The target is serum albumin SDS-1 (albumin domain) from Petromyzon marinus.

Target sequence: EVEKVHTKSDWWCRMSDLLGTDRFNLLLIVTYSQRVPQATFEQVEEISHHFALITRKCCSHRKNGSCFLEERYALHDAICRDEAWLSGLAEVSRCCAMDGRARILCFDELSSHLNASVEERPELCSTSLCSKYHDLGFEFKQRVAYGFGQRFPKAAMGQMRDLISKYLAMVQRCCDAMSDFK

Starting binder sequence: MSEIDKEIKYYKDALKYAKKNNKNISDEIIKWIIDFILDLLKEFMEETGENKYTIEELKKKLGV

Computed backbone of the complex, before any changes:
């Protein structure tokens, strides 16, 4: 039986259009950091970037409903060829031993078998935080999204967006106040 | 010490440090920081399943 790819592709395309490039990337980073809380930022960003390209490609060719399914198979196959993914997480190796739809379902359910990662806490206002905020640009937002996603893998996406938005607003306000060198 | 209690202690200390070292930050910004910490701790309790404290109890433990 074929998964209902058309409904999923409509949702991904709608979200990409609604959010634009940067906010869609942040959504994907939260999504994948929640799926695999133990993955590194670099692993999550890479997968998120790749899926954003898949979305752009498939949304340009909406006529064929199998585009996302085919691209997801290829994405998971690339993960399953990457020794860093395989050696780092037994749950990824287990999924990679499966084929086809079973593999996709295994990857979709990874978060139910993994615990939150609590290594880094969101920093409060400080000179160090504000230096990161200024120096990293958009990457700062990506690392914030990653940190909250791995910390709260069970949280609904709406709750995550609200929490991240509140944090980023707080950081902007305090770092603008601290950078007032007038 | 439970996980939520460790988080409360951390953010109590972090809030105290932020107030002490950021005297140019307005009371309104401090209120934003406090509101964020409360939301963060509530989300932490939901995530861990340790719904041990109400918002008012969190405020008391944070000293706010």
């Amino acid at each position: 039986e074929v998964e209902k790819v058309h409904t999923k592709s409509d949702w991904w395309c709608r979200m990409s259009d609604l959010l634009g490039t940067d906010r869609f990337n942040l959504l994907l980073i939260v999504t994948y950091s929640q799926r695999v809380p133990q993955a590194t930022f670099e692993q999550v960003e890479e997968i998120s970037h790749h899926f954003a390209l898949i979305t752009r490609k498939c949304c340009s060719h909406r006529k064929n409903g199998s585009c996302f399914l085919e691209e997801r198979y290829a994405l998971h196959d690339a993960i399953c060829r990457d020794e860093a993914w395989l050696s780092g997480l037994a749950e990824v190796s287990r999924c990679c031993a499966m084929d086809g739809r079973a593999r996709i379902l295994c990857f979709d359910e990874l978060s139910s078998h993994l615990n939150a990662s609590v290594e880094e806490r969101p920093e409060l206002c400080s000179t160090s935080l504000c230096s990161k905020y200024h120096d990293l640009g958009f990457e700062f937002k990506q690392r914030v999204a990653y940190g909250f996603g791995q910390r709260f893998p069970k949280a609904a996406m709406g709750q995550m967006r609200d929490l991240i938005s509140k944090y980023l607003a707080m950081v902007q306000r305090c770092c603008d106040a601290m950078s007032d060198f007038k | 010490m439970s996980e939520i209690d460790k988080e409360i202690k951390y953010y109590k200390d972090a809030l105290k440090y932020a107030k002490k070292n950021n005297k140019n930050i307005s009371d309104e910004i401090i209120k934003w920081i406090i509101d964020f910490i409360l939301d963060l701790l509530k989300e932490f309790m939901e995530e861990t399943g340790e719904n041990k404290y109400t918002i008012e109890e969190l405020k008391k433990k944070l000293g706010v």

All structures and binding effects here are computed predictions, so experiments might show something different.

## Mutant 1: F44L

What happens when leucine replaces Phe44 in the binder's second helix?

Prediction: Affinity is expected to stay about the same, and the starting design remains the incumbent. Leucine keeps phenylalanine's contact with target Phe152 and also reaches Arg151, suggesting that this hydrophobic contact does not require an aromatic ring.

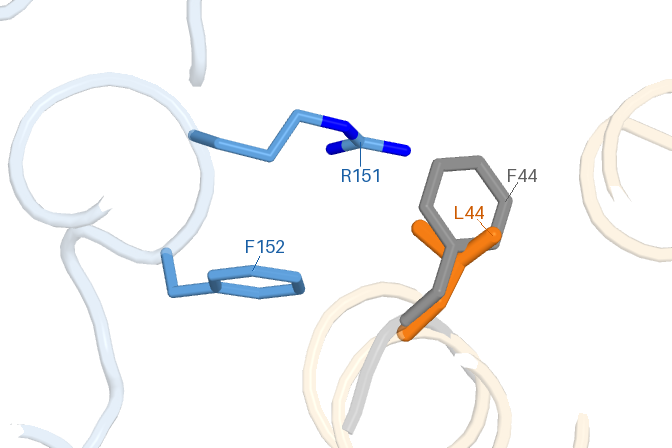
F44L, with the old side chain in gray, the new one in orange, and target Arg151 and Phe152 in blue. Throughout, dashed lines are the polar contacts of just the one model drawn; the description keeps to bonds found in a majority of the models.

## Mutant 2: E7Q, N22I, D35Y

How does the binder fare with E7Q in helix 1, N22I in the loop and D35Y in helix 2?

Prediction: It is a far poorer predicted binder, so the incumbent stays. Gln7 trades salt bridges to target Arg121 and Arg151 for hydrogen bonds. Ile22 touches target Cys125 but loses asparagine's hydrogen bond to its backbone, and Tyr35 finds no lasting partner. The weakened polar pairings may be responsible, though no mutation is isolated.

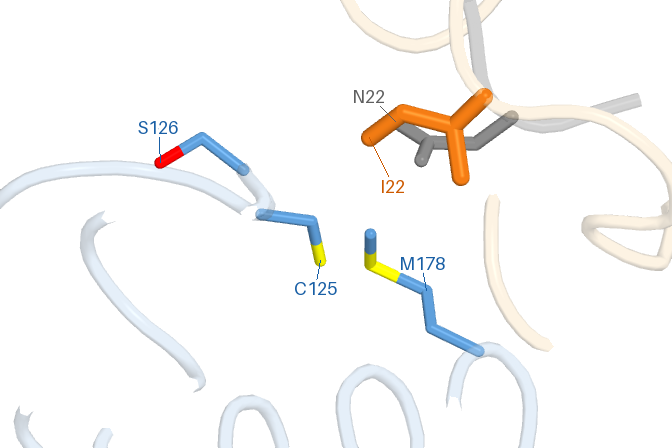
N22I beside target Cys125, Ser126 and Met178.

## Mutant 3: E47Y

What does tyrosine do in place of the binder's Glu47, at the end of helix 2?

Prediction: E47Y is expected to reduce affinity greatly and is dropped. Both side chains lie against target Phe152, Pro153 and Lys154, but only glutamate hydrogen-bonds to the backbone of Lys154 and Ala155. A carboxylate readily accepts bonds from backbone amides, and the ring's added contact with target Ala116 apparently cannot compensate.

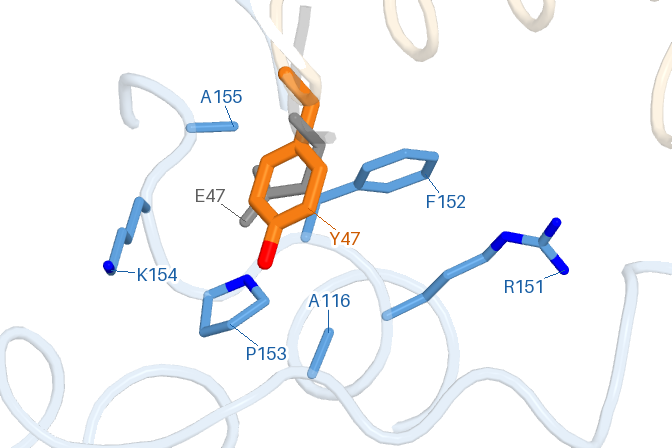
E47Y with target Ala116 and the stretch from Arg151 to Ala155.

## Mutant 4: N24K, I29T, E46K

What follows from combining N24K in the binder's loop with I29T and E46K in helix 2?

Prediction: The trio is expected to enhance affinity, and this mutant becomes the incumbent. Thr29 keeps isoleucine's contacts with target Arg173 and Cys174 and adds a hydrogen bond to Arg173. Lys46 loses glutamate's hydrogen bond to target Gln159, while binder position 24 has no stable contact before or after. The new hydroxyl or the more positive overall charge might help, but their effects cannot be separated.

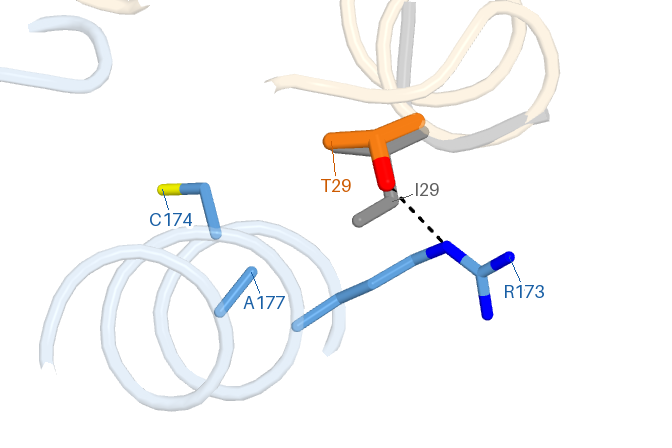
I29T near target Arg173, Cys174 and Ala177.

## Mutant 5: E43I

How does hydrophobic isoleucine compare with Glu43 in the binder's helix 2?

Prediction: E43I gives a slightly poorer predicted binder and is not kept. Isoleucine meets the same target residues, Phe152 and Leu163, so local contacts do not explain the decline. Farther away, binder Tyr11 loses its hydrogen bond to the backbone of target Pro122.

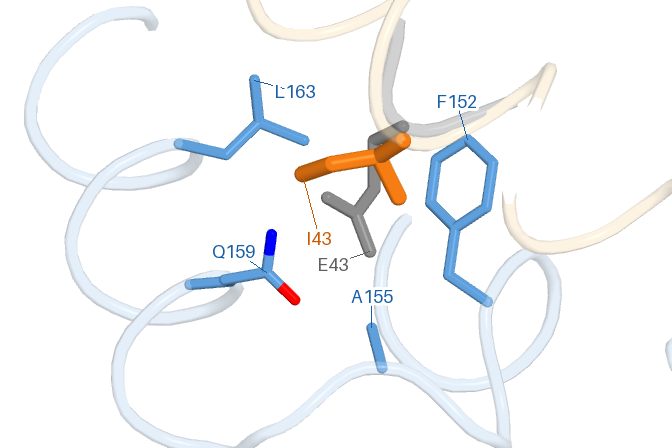
E43I among target Phe152, Ala155, Gln159 and Leu163.

## Mutant 6: W32Y

Does exchanging Trp32 for a smaller aromatic, tyrosine, matter in the binder's helix 2?

Prediction: W32Y is expected to enhance affinity slightly, and it joins the incumbent. Tyrosine retains the contacts with target Ala169 and Arg173 and adds Met170, while binder Glu28 gains a salt bridge to Arg173. The smaller ring may fit this target helix more comfortably.

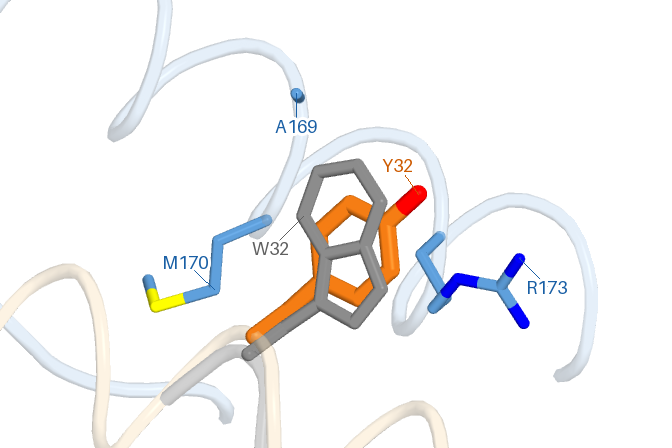
W32Y against target Ala169, Met170 and Arg173.

## Mutant 7: E7D, I33M, E43N

What if the binder takes E7D in helix 1, plus I33M and E43N in helix 2?

Prediction: Expected affinity hardly moves, and the incumbent stands. Asp7 keeps the salt bridge to target Arg121 and adds one to Arg151. Met33 loses target Leu124 but holds Cys125 and Met170, while Asn43 loses target Ala155 but holds Phe152 and Leu163. Each replacement seems to preserve its position's main role, although opposing effects could cancel.

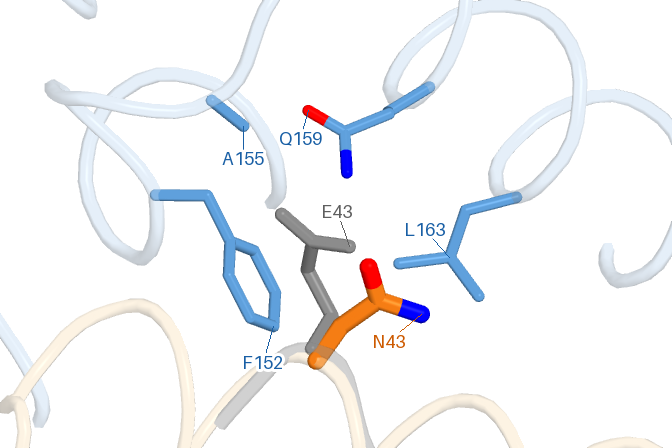
E43N with target Phe152, Ala155, Gln159 and Leu163.

## Mutant 8: Y32Q

What happens when the binder's Tyr32 gives up its ring for glutamine?

Prediction: Y32Q is a comparable predicted binder, so tyrosine stays. Glutamine loses target Ala169 but still touches Met170 and hydrogen-bonds to Arg173. That polar bond may make up for the lost packing.

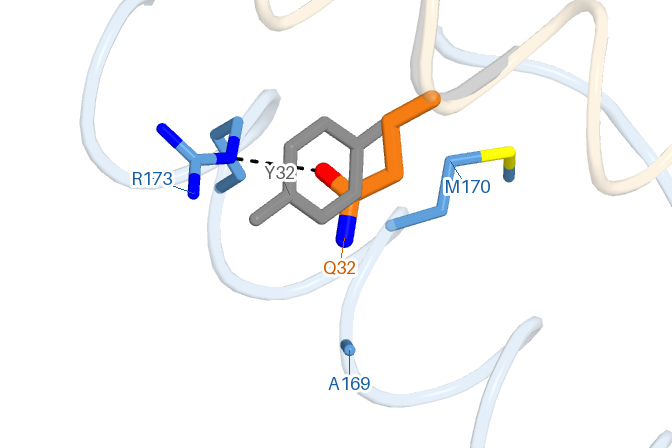
Y32Q beside target Ala169, Met170 and Arg173.

## Mutant 9: D39F

How does phenylalanine fare in place of the charged Asp39 in the binder's helix 2?

Prediction: Little change in affinity is expected, and D39F is not carried forward. The salt bridge to target Lys166 gives way to packing against Asp162, Leu163 and Lys166. Broader surface contact appears to be a roughly even trade for the charge pair.

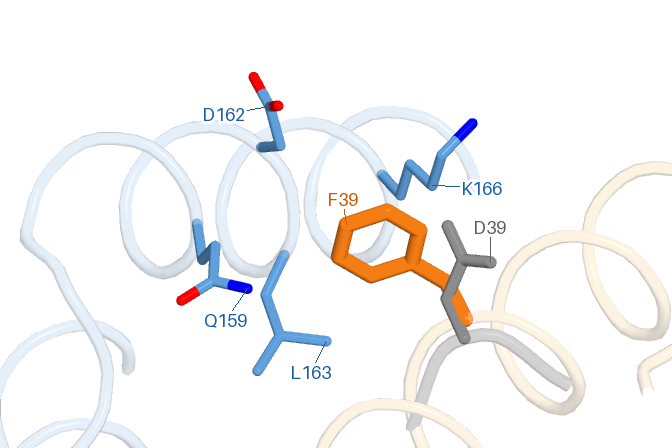
D39F near target Gln159, Asp162, Leu163 and Lys166.

## Mutant 10: T29I, Y32K, E47D

What comes of making T29I, Y32K and E47D together along the binder's helix 2?

Prediction: The combination is expected to reduce affinity, leaving the incumbent in place. Ile29 touches the same residues as threonine, but Lys32 loses target Ala169 and Met170. Asp47 retains only target Phe152, without the backbone hydrogen bonds to Lys154 and Ala155. Aspartate may be too short to reach them, though it cannot be assigned the whole loss.

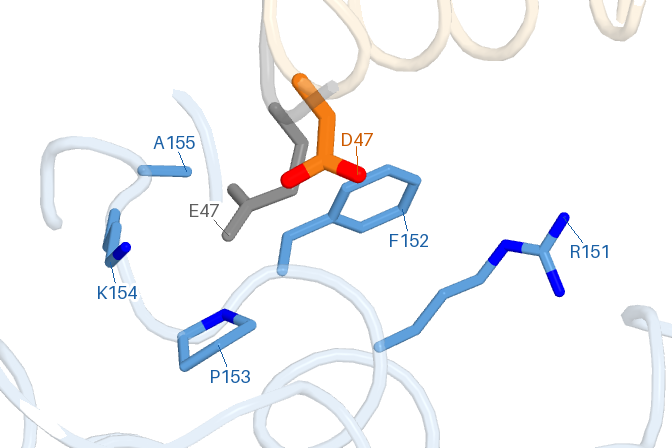
E47D alongside the target stretch from Arg151 to Ala155.

## Mutant 11: E28D

Does shortening Glu28 to aspartate in the binder's helix 2 make a difference?

Prediction: Modelled affinity is essentially unchanged, and the incumbent keeps glutamate. Asp28 loses the salt bridge to target Arg173 and makes no persistent contact of its own. That bridge probably contributes little, unless new hydrogen bonds elsewhere offset its loss.

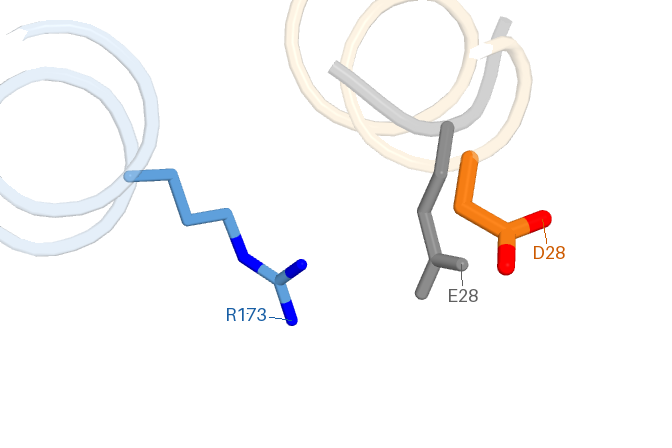
E28D and target Arg173.

## Mutant 12: Y32R, I33L, D39Q

How does the binder respond to Y32R, I33L and D39Q, all in helix 2?

Prediction: This is a much poorer predicted binder, and it is set aside. Arg32 loses target Ala169 and Met170 and puts a positive charge close to Arg173. Leu33 loses target Cys125, and Gln39 replaces the salt bridge to target Lys166 with hydrogen bonds to it and Asp162. Since D39F tolerates losing that bridge, repulsion between the arginines is a likelier cause, though it is not tested alone.

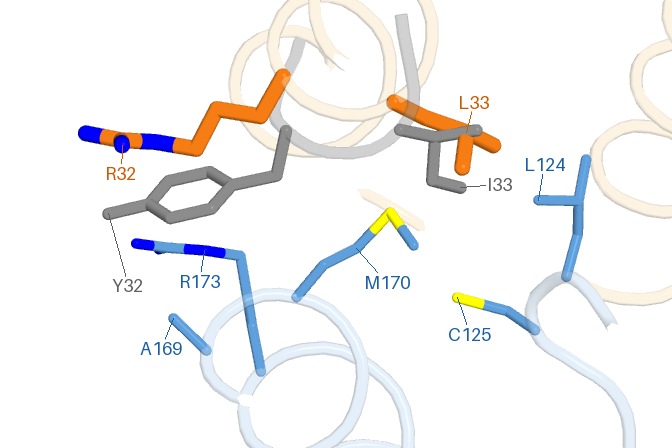
I33L and Y32R with target Leu124, Cys125, Ala169, Met170 and Arg173.

## Mutant 13: E47Q

What if the binder's Glu47 becomes glutamine, similar in size but neutral?

Prediction: E47Q is expected to reduce affinity, so glutamate remains. Glutamine still rests against target Phe152 and Pro153, but loses its contact with Lys154 and the backbone bonds to Lys154 and Ala155. Length alone seems insufficient without the carboxylate.

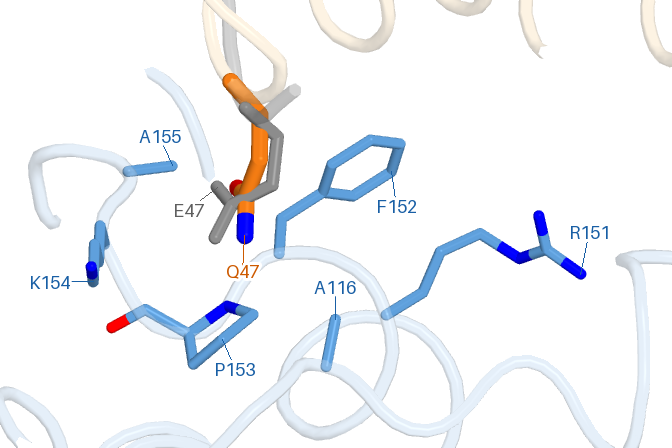
E47Q near target Ala116 and Arg151 through Ala155.

## Mutant 14: A18W, K46Y, E47Y

What do added aromatics bring, with A18W in the binder's helix 1 and K46Y and E47Y in helix 2?

Prediction: They are expected to reduce affinity sharply, and none is kept. Where alanine only grazes target Cys125, Trp18 hydrogen-bonds to its backbone and reaches Leu124 and Phe181. Tyr46, like lysine, hardly meets target Gln159. Tyr47 bonds to the backbone of target Ala116 but again forfeits the bonds to Lys154 and Ala155. Given its large effect alone, E47Y is the probable main cause.

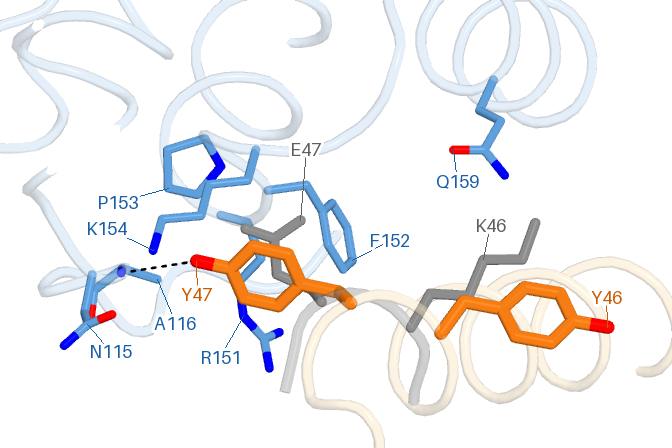
E47Y and K46Y with target residues including Ala116, Phe152, Pro153, Lys154 and Gln159.

## Mutant 15: L40V

What is the effect of trimming Leu40 to valine in the binder's helix 2?

Prediction: L40V yields a better predicted binder, which becomes the incumbent. Valine keeps target Phe152 and Leu163 but releases Pro122. Binder Tyr11 now lies against that proline, and Tyr10 takes over the hydrogen bond to its backbone. The smaller side chain may let helix 1 settle better against this target loop.

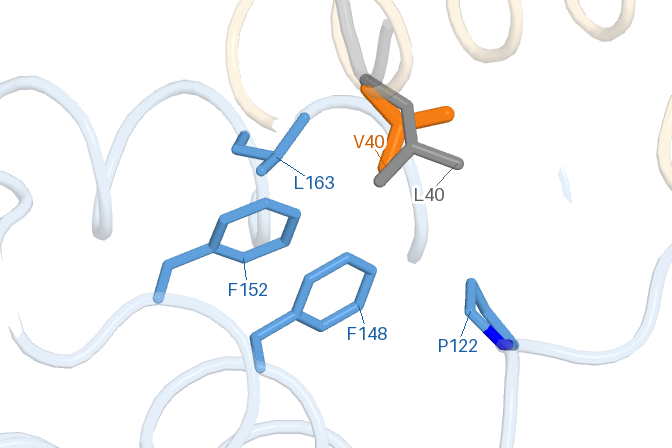
L40V among target Pro122, Phe148, Phe152 and Leu163.

## What this target wants

The best design overall carries N24K, I29T, W32Y, L40V and E46K. It is a far better predicted binder than the start, with a confidently modelled interface.

Final binder sequence: MSEIDKEIKYYKDALKYAKKNNKKISDETIKYIIDFILDVLKEFMKETGENKYTIEELKKKLGV

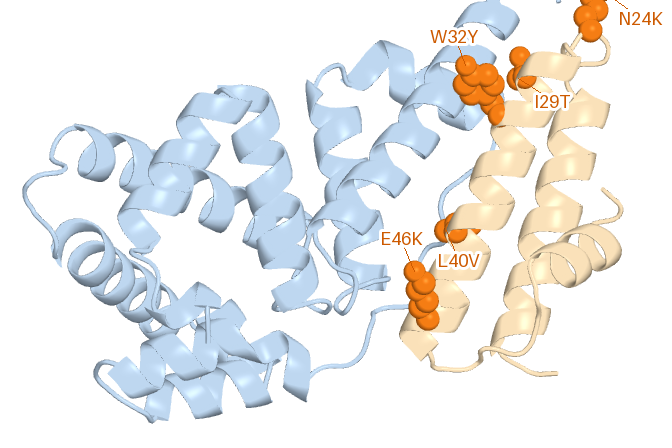
The final complex, with the target in pale blue, the binder in pale orange and side chains that differ from the start as orange spheres.

The predictions favor a hydrophobic face on helix 2. Binder Phe36, never varied, sits among target Pro122, Leu124, Phe148, Leu163, Tyr167 and Met170, flanked by binder Ile33, Ile37 and position 40, where valine is preferred to leucine. Binder position 32 slightly favors tyrosine over tryptophan and accepts glutamine, while positions 28, 39 and 44 tolerate the replacements tried.

The clearest polar preference is for binder Glu47, whose carboxylate reaches the target backbone at Lys154. An acid at binder position 7 facing target Arg121, along with binder Asn22 and Thr29, also looks favorable, though that evidence comes from combined mutations. The predictions argue against tyrosine or glutamine at position 47 and, less certainly, against aspartate there or a positive charge at position 32 beside target Arg173.